Q: The target is a MazG-like NTP pyrophosphohydrolase domain protein from Micrococcaceae, and the design is a 79-residue minibinder.

Target: MNPDDEKVTAALERARGIVRLLRSECGWTSALTPQKLTPFLIEEAHEVHDAVASGAPDADLVSELGDVLFQILLHAELGRERGAFDLDDIADALSEKLLRRNTHLFNADGSMRSDPQRSVEAAEAAWAEAKRKEKSARS

Starting binder: GVDFARMSEDELVALLHSLVEQFRQARAPHGYTERMFEYSREFKSLAYQLIFAFRQGDAERALRLYNQIRALIREVAAQ

Backbone model:
């Protein structure tokens, strides 16, 4: 892992650790459930939109995106406490979806194809095929 | 009035959705400014405190927090 990747990894792990400690040590976060959180996630998404639409300074956009990340980390910790899933599962589900939907660029193992197909037409074809396969695989 | 002592968890969740929507509607005409950012922080803090007070069965505190949120929404709407 190169130094830039290690720095991003450390920052994300620090944020997860802080949220985990808030869940265990701070009374107000202990009352949260997924159902009580989703109204806040909706609000944070709107605040990101408003910051972008108004041309807010980058620091404000970073803060609003951080509030969205906080919601994701809270849901991850709630899942982990129940033994149902954790942040790793959320990230893996996203990565798996992206690889499955972008086979014009990626091999199944996450590596770039030796002959990536960068045209819009190739991308659209890959997206359409992935959507079809996902519908076929659902029960 | 709102009777937190008799309120169910599902009713609290519905109330939270309603308050978030009311706050969003109040702030939307004003766009994103430093003042609206501060109001948003205050709204979220009060709403989280309301959730905690409700969990503890502190209906009086929950009602005070609810009224503070409503006052905040009116203040934002008047900006």
């Amino acid at each position: 892992m190169n130094p830039d990747d290690e720095k991003v990894t450390a920052a994300l792990e620090r944020a997860r650790g802080i949220v985990r400690l808030l869940r265990s040590e701070c009374g107000w976060t202990s009352a949260l459930t997924p159902q009580k959180l989703t109204p806040f996630l909706i609000e944070e998404a709107h605040e990101v939109h408003d910051a972008v639409a108004s041309g807010a300074p980058d620091a404000d956009l970073v803060s609003e995106l951080g509030d969205v990340l906080f919601q994701i980390l809270l849901h991850a910790e709630l899942g982990r406490e129940r033994g149902a899933f954790d942040l790793d599962d959320i990230a893996d589900a996203l990565s798996e979806k992206l690889l499955r939907r972008n086979t014009h660029l990626f091999n199944a193992d996450g590596s770039m194809r030796s002959d990536p197909q960068r045209s819009v037409e190739a991308a659209e074809a890959a997206w359409a095929e992935a959507k079809r396969k996902e519908k076929s695989a659902r029960s | 009035g709102v009777d937190f002592a008799r309120m169910s968890e599902d009713e609290l969740v519905a109330l939270l959705h309603s308050l978030v929507e009311q706050f969003r509607q109040a702030r939307a005409p004003h766009g994103y400014t430093e003042r609206m950012f501060e109001y948003s922080r205050e709204f979220k803090s009060l709403a989280y405190q309301l959730i905690f007070a409700f969990r503890q069965g502190d209906a009086e505190r929950a009602l005070r927090l609810y009224n503070q949120i409503r006052a905040l929404i009116r203040e934002v709407a008047a900006q």

How do they fit together?

A: Two binder helices and their connecting loop lie against a mostly helical site. The first helix follows the target from Q35 to D50, loop residue Y32 reaches the target's E64, and the second helix covers its W28, F40 and E44. All structures and binding effects here are a model's predictions, presumably reasonable but not measured.

Q: What happens with L12A+R24H?

A: Predicted binding is essentially unchanged. In the first helix, A12 gives up a marginal contact with target K36, while H24 keeps the arginine's contact with target H46 and adds a hydrogen bond to E43. The start remains the template, the design that candidates build on.

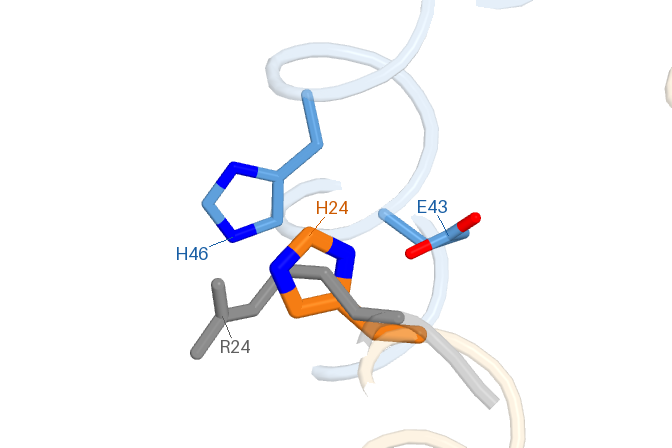
R24H beside target E43 and H46, with the old side chain gray, the new one orange and target residues blue. In every panel, a dashed line is a polar contact in that particular model; the text counts only contacts that most of the models share.

Q: And F37K?

A: The modelled interface improves. On the second helix, phenylalanine lies against target E64, whereas lysine forms a salt bridge with target D60. A positive charge probably suits this acidic patch better than a nonpolar ring. This candidate becomes the template.

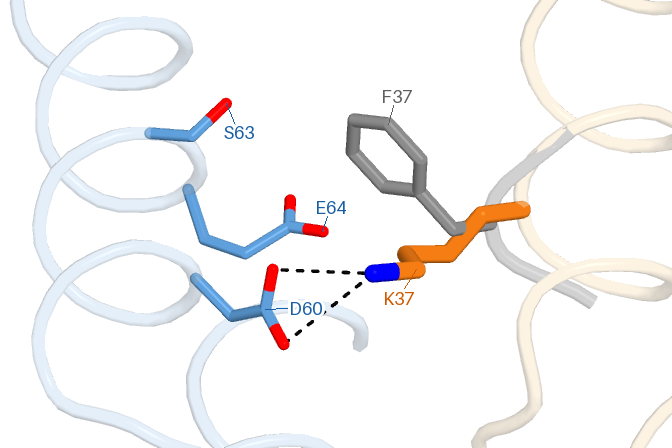
F37K near target D60, S63 and E64.

Q: What about K37A+Y48F?

A: The predicted effect is negative. Alanine loses the bridge to target D60. Farther along the second helix, F48 touches target W28, L32 and F40 but lacks the hydroxyl that bonds to Q71. Either polar loss could be responsible.

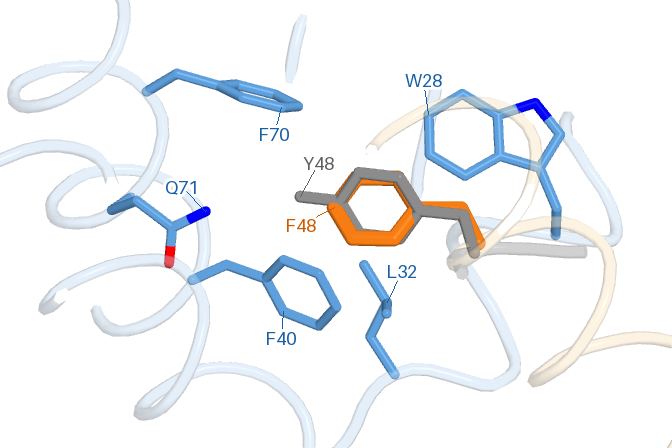
Y48F among target W28, L32, F40 and Q71.

Q: How does V13F+L16K+Y32G+I51M fare?

A: The modelled interface deteriorates sharply, and the binder has no reliable placement. In the template, V13, L16 and I51 cover the target between A31 and F40, while Y32 nestles among target D50, A51, A56 and D60 and hydrogen-bonds to E64. Removing that ring or burying a charge near target K36 could hurt, but the effects cannot be separated.

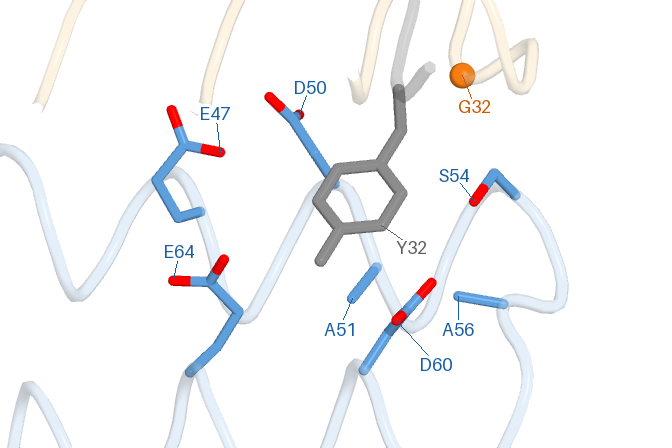
Y32G with target D50, A51, A56, D60 and E64.

Q: What does R27K do?

A: The predicted effect is neutral, so the template keeps arginine. This first-helix position still bridges to target E43, and its other partner shifts from D50 to E47. The acidic cluster seems to accept either positive side chain.

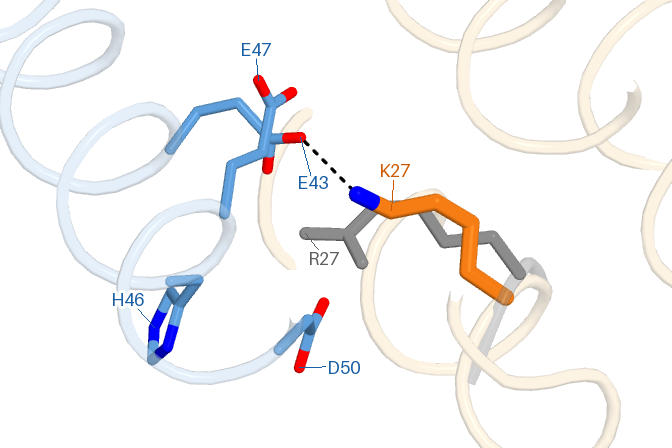
R27K facing target E43, E47 and D50.

Q: And K44R?

A: This mutation is predicted to impair binding. Arginine retains the second helix's salt bridges to target E44 and E47, but loses lysine's packing against F40 and E44 there. Shape apparently matters here as well as charge.

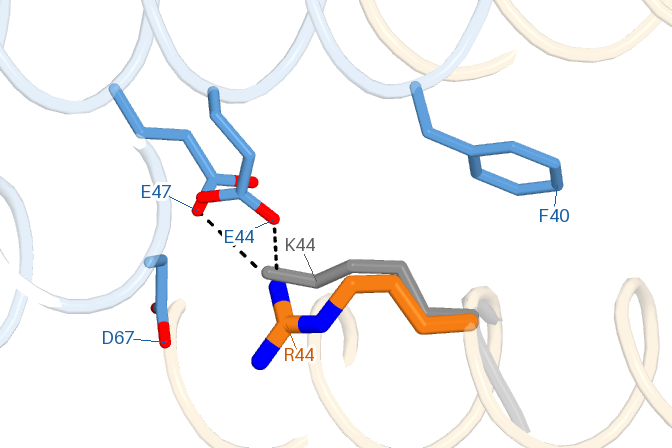
K44R beside target F40, E44, E47 and D67.

Q: What comes of Y48Q?

A: The modelled interaction gets weaker. Glutamine still touches target F40 but loses L32 and the hydrogen bond to Q71. Binder H17 gains a bond to target T38, evidently too little to compensate. Tyrosine's ring probably supplies both packing surface and the reach for its hydroxyl.

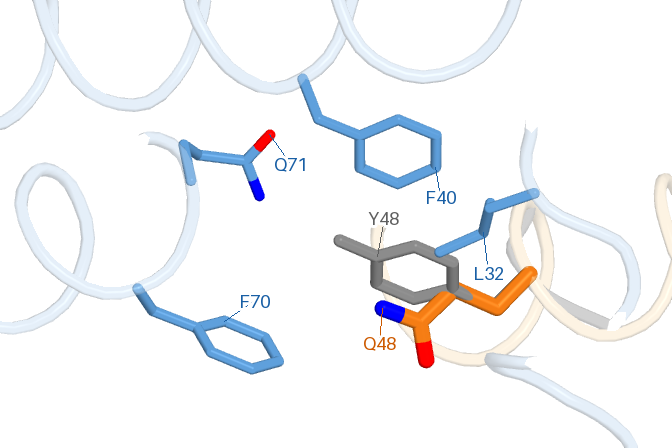
Y48Q with target L32, F40, F70 and Q71.

Q: How about V13Y+V20H+Q49L+I51L?

A: The predicted effect is strongly negative, leaving no trustworthy arrangement to inspect. In the template, V13 meets target Q35, V20 meets target P39 and E43, and I51 sits among target A31, L32, K36 and F40. Binder Q49 has no lasting contact. Bulkier replacements for the valines or leucine's different branching might spoil the fit.

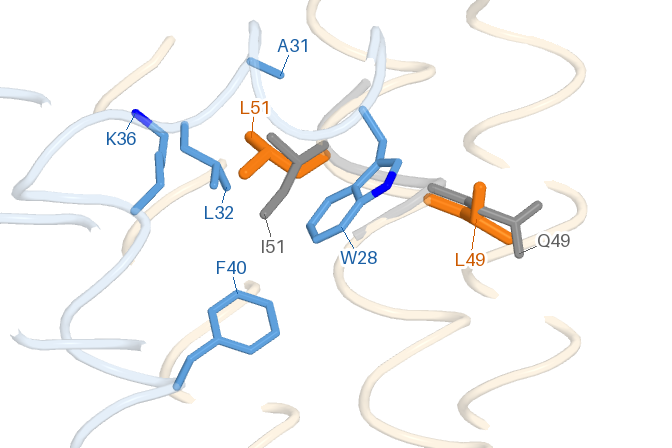
I51L+Q49L with target A31, L32, K36 and F40.

Q: What happens with K37N+I51F?

A: The modelled interaction gets much weaker, and the binder's position becomes uncertain. Asparagine removes the charge that pairs with target D60, while phenylalanine may crowd isoleucine's space by target L32 and F40. Both could contribute.

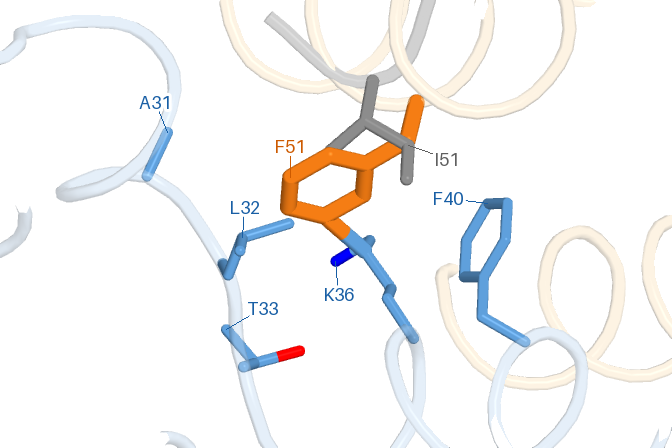
I51F among target A31, L32, K36 and F40.

Q: And F23Y+K37N?

A: The modelled interface deteriorates. On the first helix, Y23 rests more fully against target E43 than phenylalanine does, but N37 loses target D60, and binder S40 loses its hydrogen bond to target E47. The missing salt bridge is a plausible cause, though it is not isolated.

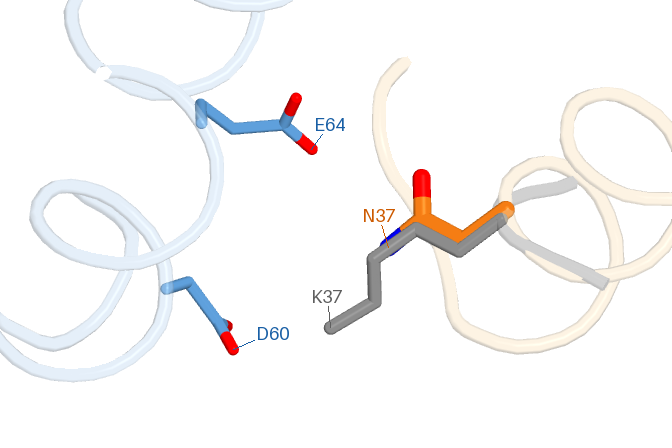
K37N near target D60 and E64.

Q: What does L16Y+S40A give?

A: This pair is predicted to impair binding severely, with no dependable bound structure. Binder L16 lies against target K36 and P39, where tyrosine may be too large, and alanine cannot make serine's hydrogen bond to target E47. Which matters more is unclear.

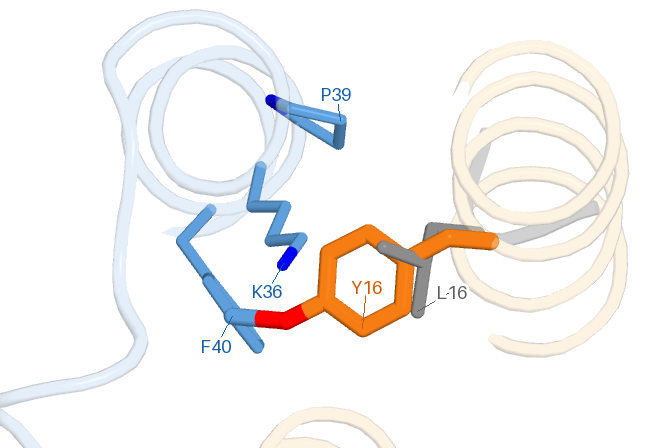
L16Y beside target K36, P39 and F40.

Q: And I51W alone?

A: The modelled interaction becomes far weaker, and this mutation by itself leaves the docking unresolved. The space bounded by target A31, L32, K36 and F40 holds isoleucine but is probably too tight for tryptophan's double ring.

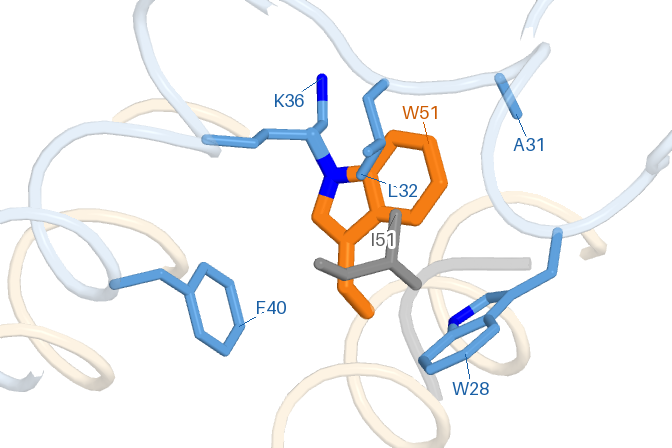
I51W among target W28, A31, L32, K36 and F40.

Q: How does K37Y+F52R do?

A: The modelled interface deteriorates greatly. Y37 trades the salt bridge with target D60 for a hydrogen bond to S63. Near the second helix's end, R52 keeps phenylalanine's contact with target W28 but loses G27. The acidic patch may miss its charged partner, and the nonpolar patch its ring.

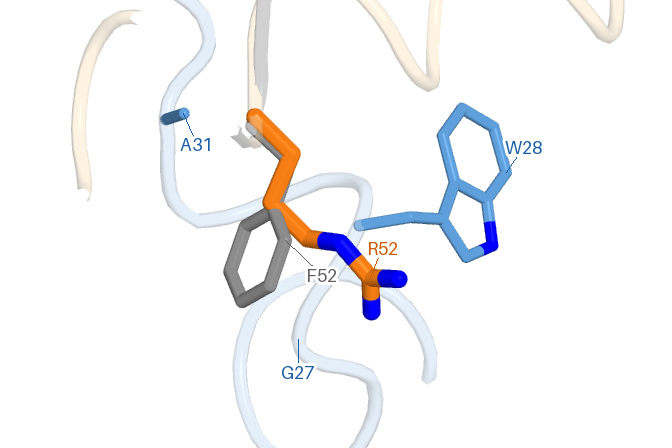
F52R next to target G27, W28 and A31.

Q: What about R24K+I51V+F52Y+R55N?

A: The predicted effect is strongly positive, and this candidate becomes the template. K24 still touches target H46, and Y52 still covers target G27 and W28. The smaller V51 keeps target K36 and F40 but releases A31 and L32, while N55 stays against target A31 without arginine's hydrogen bonding to S30.

Elsewhere, binder E9 and V13 gain packing against target K36, and binder H17 bonds to target T38, though binder L16 and S40 lose their links to target K36 and E47, respectively. Smaller side chains may let the helices settle differently, but the contacts do not clearly explain so large a gain or single out a mutation.

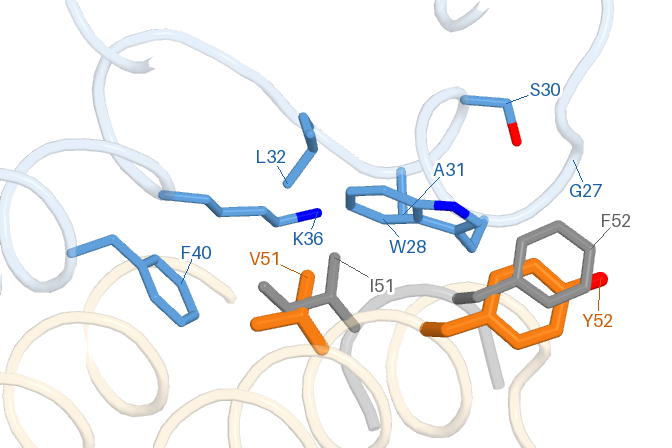
I51V+F52Y with target G27, W28, L32, K36 and F40.

Q: What comes of L12Q+V13Q+L16M+F43Y?

A: The modelled interaction gets much weaker. Q12 adds a hydrogen bond to target K36, Q13 bonds to the backbone of target Q35, and M16 reaches target F40 as well as P39. However, binder positions 9 and 13 stop packing against target K36, and Y43 on the second helix loses phenylalanine's contact with target E43. The new polar bonds may not repay the cost of shedding water and losing nonpolar packing.

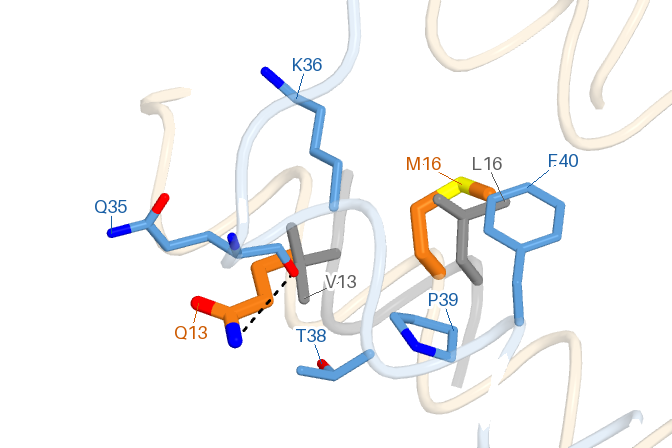
V13Q+L16M along target Q35, K36, P39 and F40.

Q: And R27K+N55S?

A: The pair is predicted to improve binding and is carried forward. K27 keeps arginine's salt bridges to target E43 and D50, while S55 only grazes target A31, which asparagine rests against. The neutral result for R27K earlier hints at a role for serine, but that is on a different template, and the contacts offer no clear explanation.

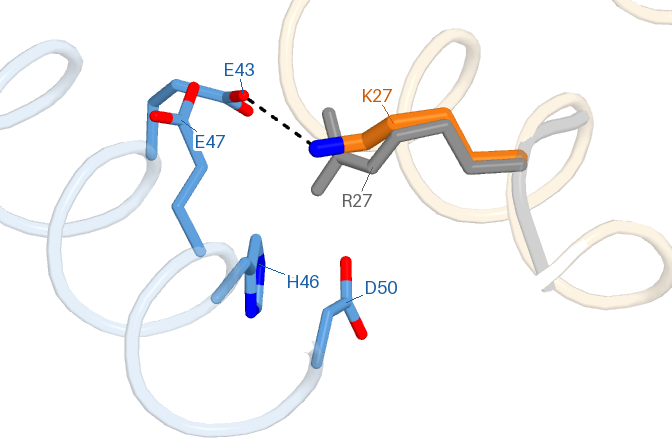
R27K beside target E43, H46, E47 and D50.

Q: Which design comes out best overall?

A: The one carrying R24K+R27K+F37K+I51V+F52Y+R55S. Its interface is confidently modelled, and its predicted binding is far better than the start's.

Final binder: GVDFARMSEDELVALLHSLVEQFKQAKAPHGYTERMKEYSREFKSLAYQLVYAFSQGDAERALRLYNQIRALIREVAAQ

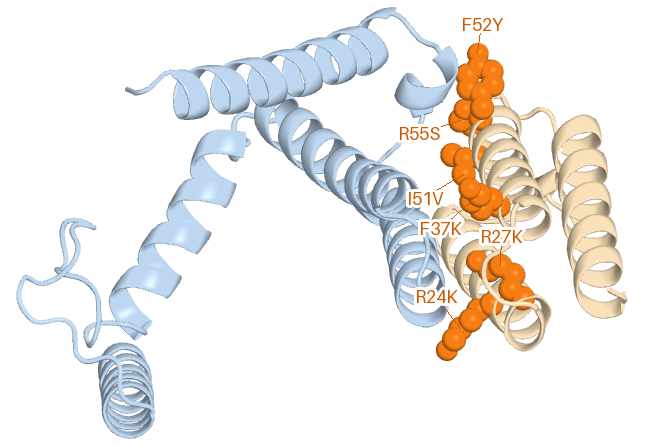
The whole final complex, with the target pale blue, the binder pale orange and side chains that differ from the start as orange spheres.

Q: What does this target want from a binder?

A: The predictions favor positive side chains facing its acidic surface: lysine at binder position 37 for target D60, lysine rather than arginine at 44 for target E44 and E47, and either at 27 for target E43 and its acidic neighbours.

On the nonpolar side, they favor tyrosine at binder position 48, which packs against target L32 and F40 while bonding to Q71. Position 51 appears to need a compact side chain branched near the backbone, valine or isoleucine, and 52 an aromatic ring over target G27 and W28. The best design also keeps V13, L16 and V20 along the target helix around P39, and Y32 in its own loop, though the evidence for these and for position 52 comes only from combined mutations.

The predictions disfavor bulk at binder position 51 and, less certainly, large or polar replacements on the first helix's nonpolar face or loss of the charge at 37. Extra hydrogen bonds alone do not ensure a better modelled interface.